# Substitutions in a minibinder against a Mycoplasma yeatsii BspA family leucine-rich repeat surface protein

Target, a BspA family leucine-rich repeat surface protein from Mycoplasma yeatsii, or possibly one domain of it: MGDKFDTSQVTTIERMFRGAESFNQNINTQEKQKADGSKYTAWDVSKVRDVSAMFQNARAFNQDISKWNVTINDTELFKNFNSGANAEFKDQKLPEKIRNSLRTNS

Starting minibinder: SLKMRYKRILAKLSKEAQKIYAKHADTNEEINNLFFEFLLIWSKIVDYLEDNDLKKAKKYLKKAAKVLKKMIAAQ

The predicted pose of the binder on its target:
Amino acid sequence: MGDKFDTSQVTTIERMFRGAESFNQNINTQEKQKADGSKYTAWDVSKVRDVSAMFQNARAFNQDISKWNVTINDTELFKNFNSGANAEFKDQKLPEKIRNSLRTNS
Amino acid sequence: SLKMRYKRILAKLSKEAQKIYAKHADTNEEINNLFFEFLLIWSKIVDYLEDNDLKKAKKYLKKAAKVLKKMIAAQ
Repeated sequence: MGDKFDTSQVTTIERMFRGAESFNQNINTQEKQKADGSKYTAWDVSKVRDVSAMFQNARAFNQDISKWNVTINDTELFKNFNSGANAEFKDQKLPEKIRNSLRTNS
Repeated sequence: SLKMRYKRILAKLSKEAQKIYAKHADTNEEINNLFFEFLLIWSKIVDYLEDNDLKKAKKYLKKAAKVLKKMIAAQ
């Protein structure tokens, strides 16, 4: 019936921005306001199961996504998250779980 | 080349979608959701162009244009 796309139910976004050369928008998790004044949580990734290669070679992307609540425990599902990405897209701009995983596995 | 033309069309669609997203996403949940859908399609177009599958790249360019039309209407 109403087939609205609901991002909160998206479970697979692997490689979504891989090789993106012209994408640099704020996609951090944030409470936002609808036109009618009610609120919603934008970019809720807590149900996502795989972020591997998501920003691989994403040379233009340099936004803070540290508020992403990544709940993935399997480090293979973080693999190559930002390999070859913008040199400034690292460290404190990354979700804590991914940042900690990259430090431990390097 | 046809591949280069498709890359240019993708860049144009993507720039327009990002502009609408930047302007309206703070207050318009529908535009947020449509932009996420657009990004999934964008990813597939990039993959098809890398694989030189121009028939599927064209098909998904049409899908991206339809989502952009919905974003324009939702403004």

Every structure and binding effect described here was predicted by computation, and none was measured.

## Alanine 22 to serine, asparagine 32 to glycine, leucine 40 to valine and serine 43 to threonine

This mutant was predicted to bind worse than the starting design, and could not be placed reliably on the target. In the binder's second helix, Leu40 had rested against the target's Phe5 and Met16, and Ser43 against Met16, while Ala22 and Asn32 made only glancing contacts. Glycine and beta-branched residues can weaken a helix, a possible explanation. The starting sequence remained the working design.

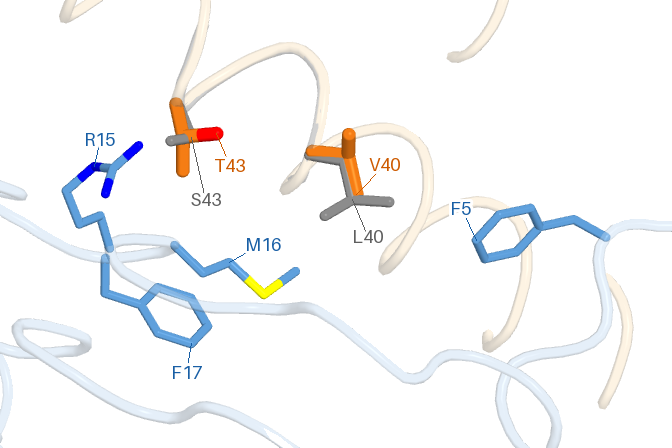
Leucine 40 to valine and serine 43 to threonine, laid onto the earlier design's pose near target Phe5 and Met16, with old side chains gray, new ones orange and target residues blue. Dashes in these pictures mark polar contacts in a single prediction; the discussion ignores those that don't recur across predictions.

## Glutamate 29 to serine, glutamate 37 to isoleucine, leucine 39 to lysine and glutamate 50 to leucine

Together, these second-helix substitutions were expected to hurt, left the binding mode uncertain and were dropped. Leu39 had sat among the target's Met16, Phe17, Phe23 and Trp43, a hydrophobic patch where a charge would plausibly be costly. The mutant also removed the acids that paired with target Lys34 and Arg18, at binder positions 29 and 50. Glu37 had no consistent partner.

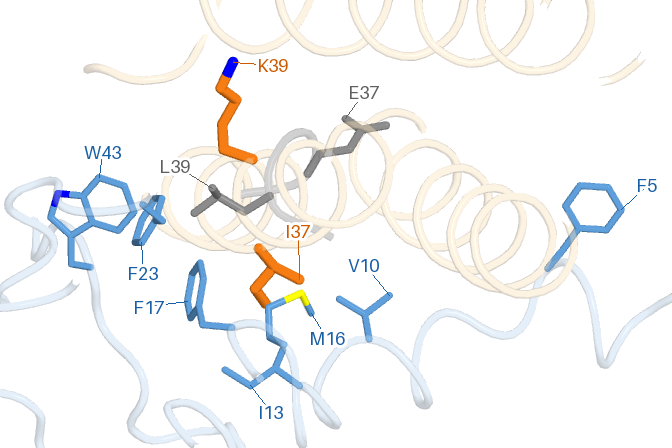
Leucine 39 to lysine and glutamate 37 to isoleucine, with target residues including Met16, Phe17, Phe23 and Trp43.

## Tyrosine 21 to glutamine, aspartate 26 to glutamine, leucine 39 to isoleucine and tryptophan 42 to valine

The mutant ranked worse, had no dependable placement and was set aside. Tyr21, in the binder's first helix, had lain against target Gln25 and hydrogen-bonded to Trp43 and the Asn26 backbone. The binder's loop residue Asp26 had paired with target Lys32, and its Leu39 and Trp42 both met Phe23. Losing aromatic bulk or the charge pair could have mattered, as could the new shape at 39.

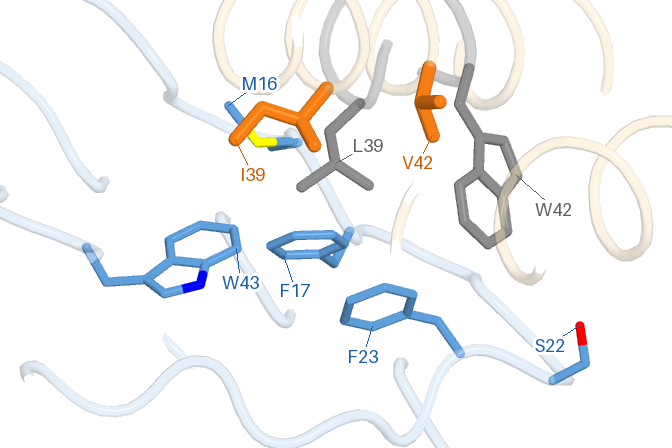
Leucine 39 to isoleucine and tryptophan 42 to valine, near target Met16, Phe17, Phe23 and Trp43.

## Aspartate 26 to glutamate, asparagine 28 to isoleucine, valine 46 to lysine and aspartate 47 to glutamate

By the model, this combination was less likely to bind. Its position was unresolved, and it was not kept. Binder Asp26 and Asp47 had formed salt bridges with target Lys32 and Arg18, and glutamate preserved their charge while changing their reach. Lys46 may have repelled Arg18, which the valine had only brushed. Asn28, in the binder's loop, had no lasting contact to lose.

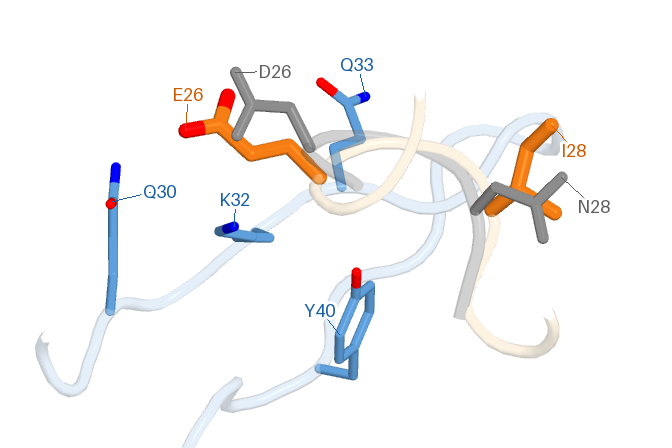
Aspartate 26 to glutamate and asparagine 28 to isoleucine, laid onto the earlier design's pose near target Lys32 and Tyr40.

## Serine 14 to valine

This first-helix substitution left predicted binding about the same. Neither side chain held a contact with the target, so the added hydrophobic surface apparently had nothing to cover. The working design kept serine.

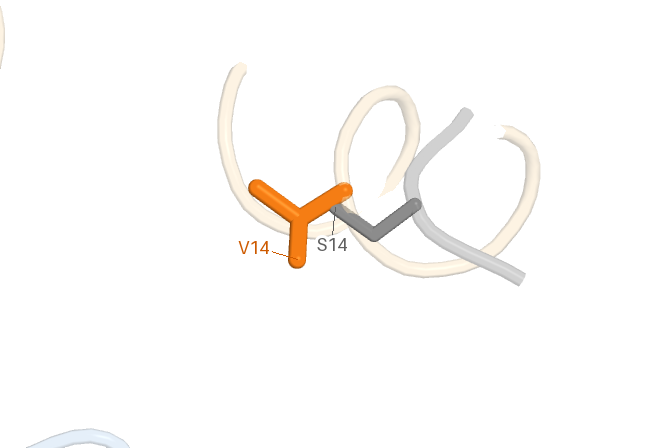
Serine 14 to valine, with no target residue close enough to be drawn.

## Aspartate 26 to glutamine, leucine 39 to lysine, leucine 40 to phenylalanine and glutamate 50 to glutamine

The set was predicted to impair binding, gave no trustworthy complex and was discarded. Lysine again replaced a binder leucine that faced the hydrophobic patch, while the glutamines neutralized the partners of target Lys32 and Arg18. Any separate effect of the larger ring at 40, where leucine had met target Phe5 and Met16, could not be distinguished.

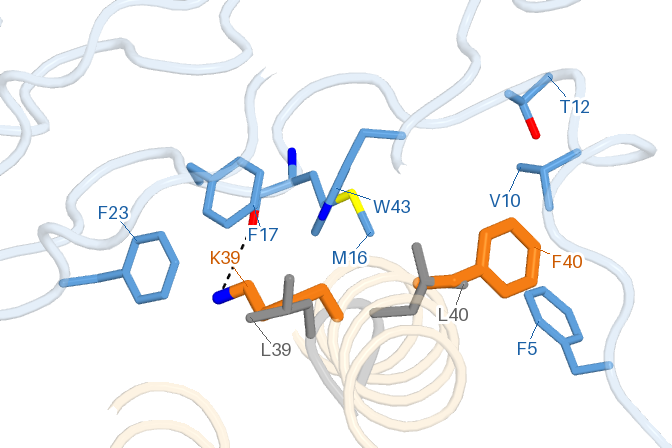
Leucine 39 to lysine and leucine 40 to phenylalanine, with target Phe5, Met16, Phe23 and Trp43 among the residues drawn.

## Glutamine 18 to glutamate and leucine 40 to histidine

This mutant ranked about level with the working design and was not adopted. In the binder's first helix, Glu18 kept glutamine's contact with target Phe23 and hydrogen bond to Gln25. It lost the bond to the Ser22 backbone, consistent with a carboxylate lacking a hydrogen to donate. Binder His40 retained Phe5 but not Met16, and binder Trp42 left Phe23, so these contacts seemed dispensable here.

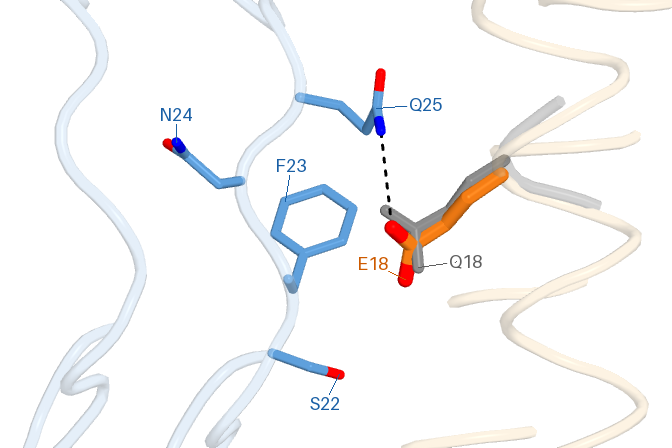
Glutamine 18 to glutamate, beside target Ser22, Phe23, Asn24 and Gln25.

## Phenylalanine 35 to leucine and leucine 39 to phenylalanine

With these residues exchanged across one turn of the second helix, the mutant was predicted to bind far better, and it became the working design. Phe39 lay against the target's Met16, Phe17 and Phe23, though it lacked leucine's contact with Trp43. Leu35 only grazed Phe23, which the old ring had pressed against, and Trp43.

Nearby, binder Leu40 reached target Ile13, and binder Trp42 shifted from Phe23 to Phe17 and Ala20. Moving the ring probably seated the helix better on the hydrophobic patch, but neither substitution was tested alone.

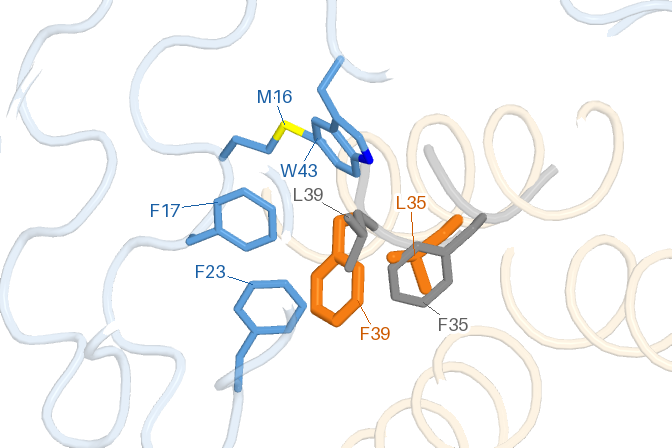
Leucine 39 to phenylalanine and phenylalanine 35 to leucine, with target Met16, Phe17, Phe23 and Trp43.

## Glutamate 29 to alanine

Alanine near the start of the second helix was expected neither to help nor to hurt, and glutamate was retained. Contact with target Lys34 and Tyr40 survived without the Lys34 salt bridge, suggesting that this charge pair added little. Binder Ala25 moved its backbone hydrogen bond from Tyr40 to target Lys32, and binder Asn32 lost its close contact with Tyr40.

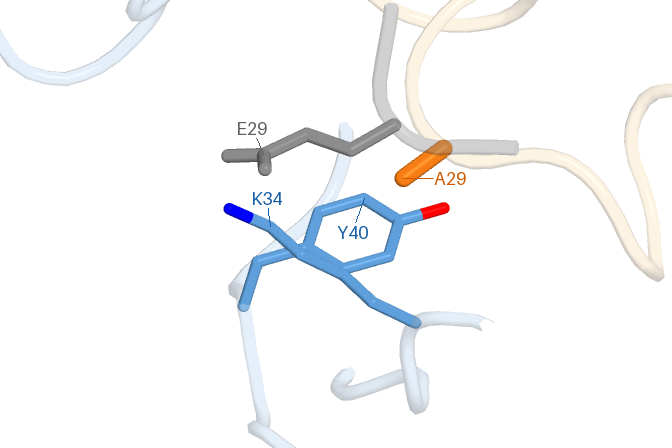
Glutamate 29 to alanine, beside target Lys34 and Tyr40.

## Glutamine 18 to phenylalanine

The mutant ranked far worse and was not carried forward. The ring still met target Phe23, but lost glutamine's contact and hydrogen bond with Gln25, and binder Leu40 came away from Met16. Since glutamate had kept that bond and been tolerated in the earlier pair, this position appeared to need a polar tip that could engage Gln25.

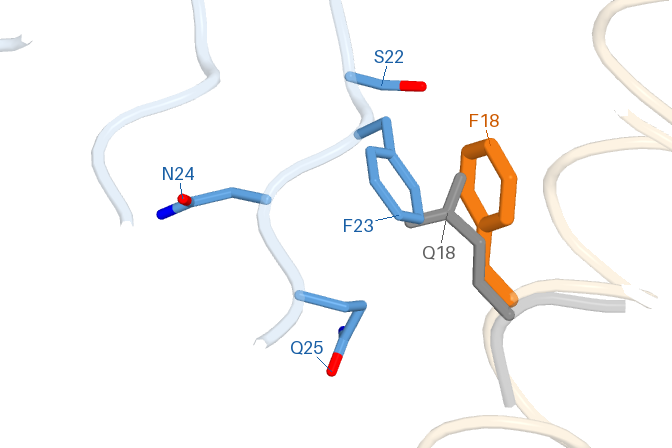
Glutamine 18 to phenylalanine, with target Ser22, Phe23, Asn24 and Gln25.

## Serine 43 to proline

Proline at this second-helix position was predicted to improve binding and joined the working design. Serine had contacted only target Met16, whereas proline also reached Arg15. Binder Gln18 gained a hydrogen bond to the target's Asn24 backbone, and binder Ala25 and Asn32 bonded to Lys32, giving up a backbone bond and a close contact, respectively, with Tyr40.

Proline usually disturbs a helix. Here its compact ring, or a small bend it introduced, may have suited the target's loop.

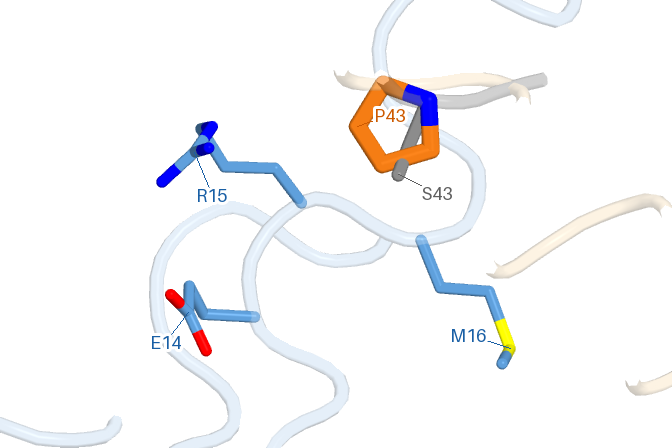
Serine 43 to proline, next to target Glu14, Arg15 and Met16.

## Glutamate 29 to lysine, asparagine 32 to aspartate, phenylalanine 36 to leucine and glutamate 50 to aspartate

This mutant was far less likely to bind, by the model, and was dropped without a credible placement. Binder Phe36 had been surrounded by the target's Phe5, Thr7, Val10, Ile13, Met16 and Trp43, a space leucine might underfill. Lys29 put a like charge where glutamate had paired with target Lys34. The other substitutions altered binder Asn32, which had hydrogen-bonded to Lys32 and Tyr40, and shortened the partner of Arg18. No single cause was isolated.

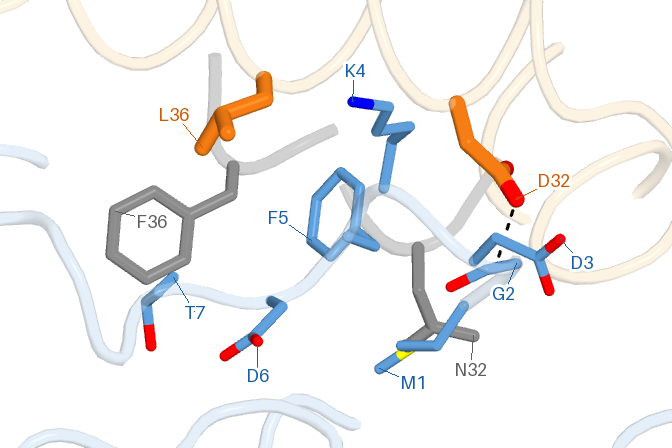
Phenylalanine 36 to leucine and asparagine 32 to aspartate, with the target segment from Met1 to Thr7.

## Tryptophan 42 to tyrosine

Tyrosine was expected to hurt, so the working design kept tryptophan. From the second helix, the indole had covered target Phe17, Gly19 and Ala20 and hydrogen-bonded to the Arg18 backbone. Tyrosine retained only Ala20, and binder Asn32 lost its bond to target Lys32. The likely problem was that tyrosine surrendered a backbone hydrogen bond to this loop without supplying another.

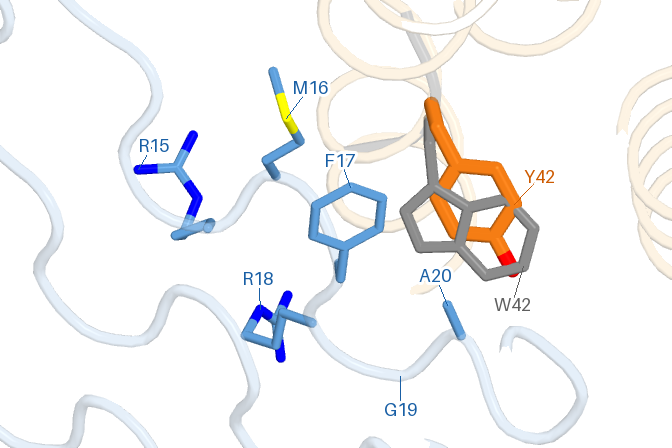
Tryptophan 42 to tyrosine, along the target loop from Arg15 to Ala20.

## Aspartate 26 to serine and glutamate 50 to methionine

The pair was predicted to bind far worse and was not retained. Salt bridges to target Lys32 and Arg18 gave way to faint contacts. Binder Asn32 traded its hydrogen bonds with Lys32 and Tyr40 for one with Trp43, and binder Trp42 lost Phe17. The acids may have steadied opposite ends of the interface, although their individual contributions were not separated.

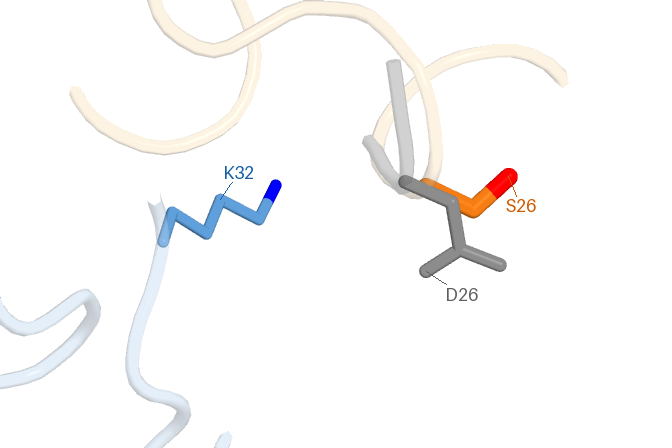
Aspartate 26 to serine, near target Lys32.

## Alanine 22 to serine

On its own, this first-helix substitution made no appreciable difference to the ranking, and alanine stayed. Both residues merely skimmed target Gln25. Serine was therefore an unlikely cause of the first mutant's predicted loss, though the background had since changed.

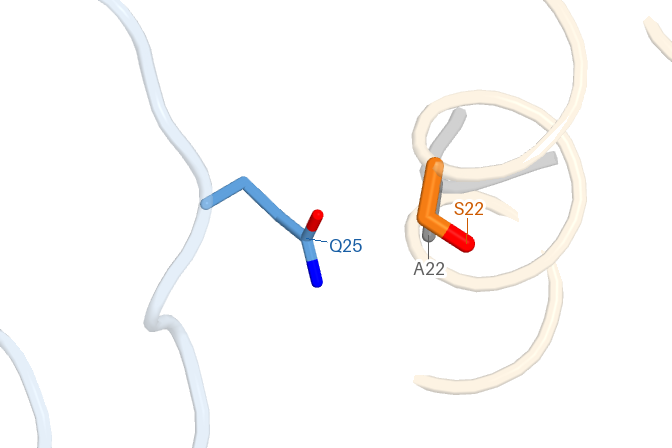
Alanine 22 to serine, near target Gln25.

## Asparagine 28 to serine, leucine 35 to asparagine, phenylalanine 36 to tryptophan and proline 43 to aspartate

These substitutions were predicted to impair binding greatly, left no reliable arrangement and were discarded. Polar residues replaced binder Leu35, which had rested on target Phe23, and Pro43, which had met Arg15 and Met16. Tryptophan may also have crowded the space around binder Phe36. Asn28 had only a marginal contact with target Tyr40, making it a less obvious suspect.

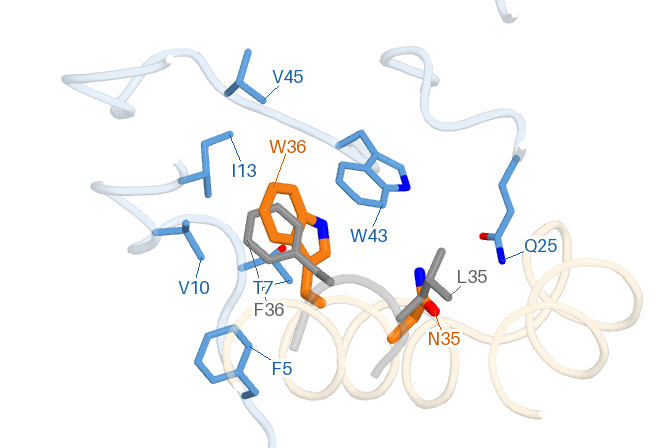
Phenylalanine 36 to tryptophan and leucine 35 to asparagine, with target residues including Phe5, Thr7, Ile13 and Trp43.

## Leucine 40 to tyrosine

Predicted binding was essentially unchanged, and leucine remained in the working design. Tyrosine kept the contacts with target Phe5 and Met16 and added Met1 and Val10. Covering more surface brought no evident benefit, suggesting that this position was permissive.

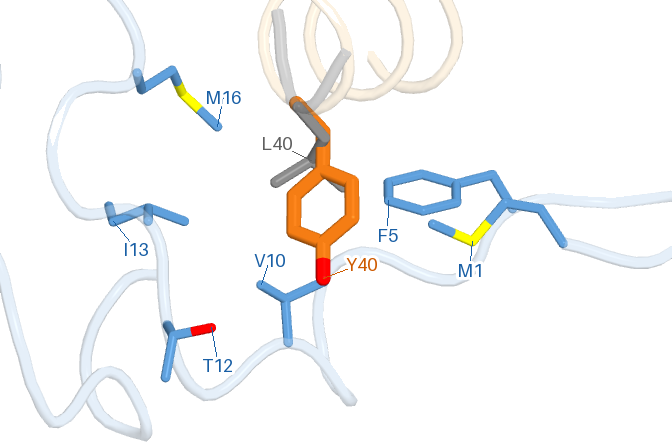
Leucine 40 to tyrosine, with target residues including Met1, Phe5, Val10 and Met16.

## Serine 14 to valine, lysine 15 to asparagine, leucine 40 to threonine and tryptophan 42 to histidine

This mutant ranked better and became the working design. In the first helix, Val14 met target Phe23 and Asn15 hydrogen-bonded to Ser22, which both old residues had only brushed. Binder His42 kept Ala20 and gave up Phe17 and Gly19, but unlike tyrosine it replaced the bond to the Arg18 backbone with one to the Met16 backbone.

Binder Thr40 lost Phe5 and scarcely reached Met16. Binder Leu35 gained target Trp43, while binder Asn33 lost Thr7. The new hydrogen bonds and hydrophobic contacts may have outweighed the losses, but no substitution could be credited individually, and Val14 alone had been neutral in the starting design.

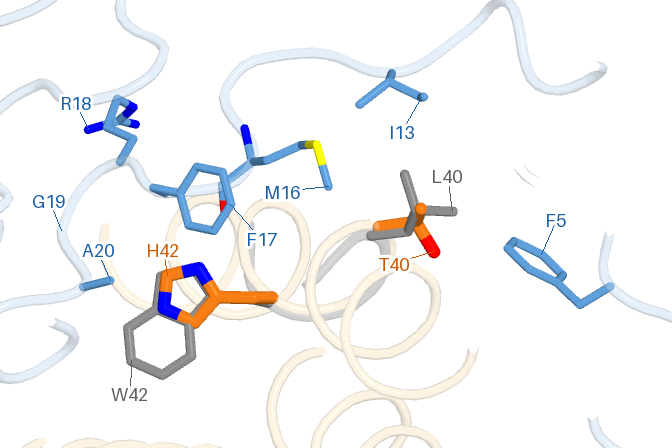
Tryptophan 42 to histidine and leucine 40 to threonine, with target residues including Phe5, Met16, Phe17 and Ala20.

## The final design and what the target wants

The best design overall was this last mutant: SLKMRYKRILAKLVNEAQKIYAKHADTNEEINNLLFEFFTIHPKIVDYLEDNDLKKAKKYLKKAAKVLKKMIAAQ

It carried Val14, Asn15, Leu35, Phe39, Thr40, His42 and Pro43 as its substitutions. It was predicted to bind far better than the starting design, with a confidently modelled interface.

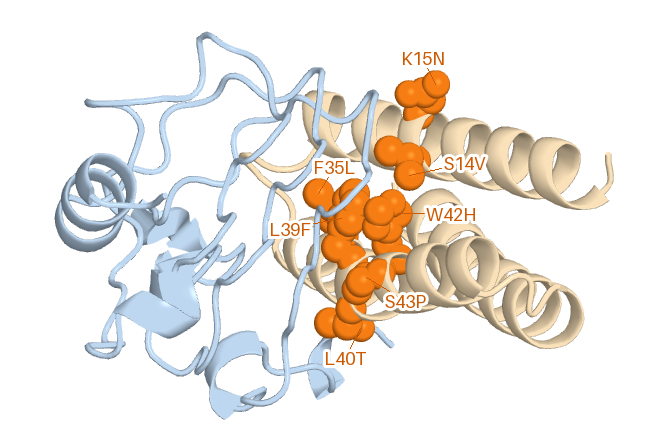
The final complex, with the target pale blue, the binder pale orange and side chains that differ from the start as orange spheres.

The predictions favored a hydrophobic center on the binder's second helix: Phe36 against target Phe5, Thr7, Ile13, Met16 and Trp43, Phe39 against Met16, Phe17 and Phe23, and the smaller Leu35 against Phe23 and Trp43. At the target's loop from Arg15 to Ala20, they favored proline at binder position 43 and, at 42, a ring that hydrogen-bonded to the backbone.

Around that center, the favored designs kept a polar residue at binder position 18 for target Gln25, Tyr21 for Asn26 and Trp43, and acids at 47 and 50 for Arg18. Binder Val14 and Asn15 added contacts with Phe23 and Ser22. Binder positions 22 and 40 tolerated change, and 29 tolerated alanine.

The predictions argued against phenylalanine at binder position 18, tyrosine at 42, and removing the acids at 26 and 50 together. Less certainly, because these came only in combinations, they disfavored lysine at 39, asparagine at 35, and either shrinking or enlarging Phe36.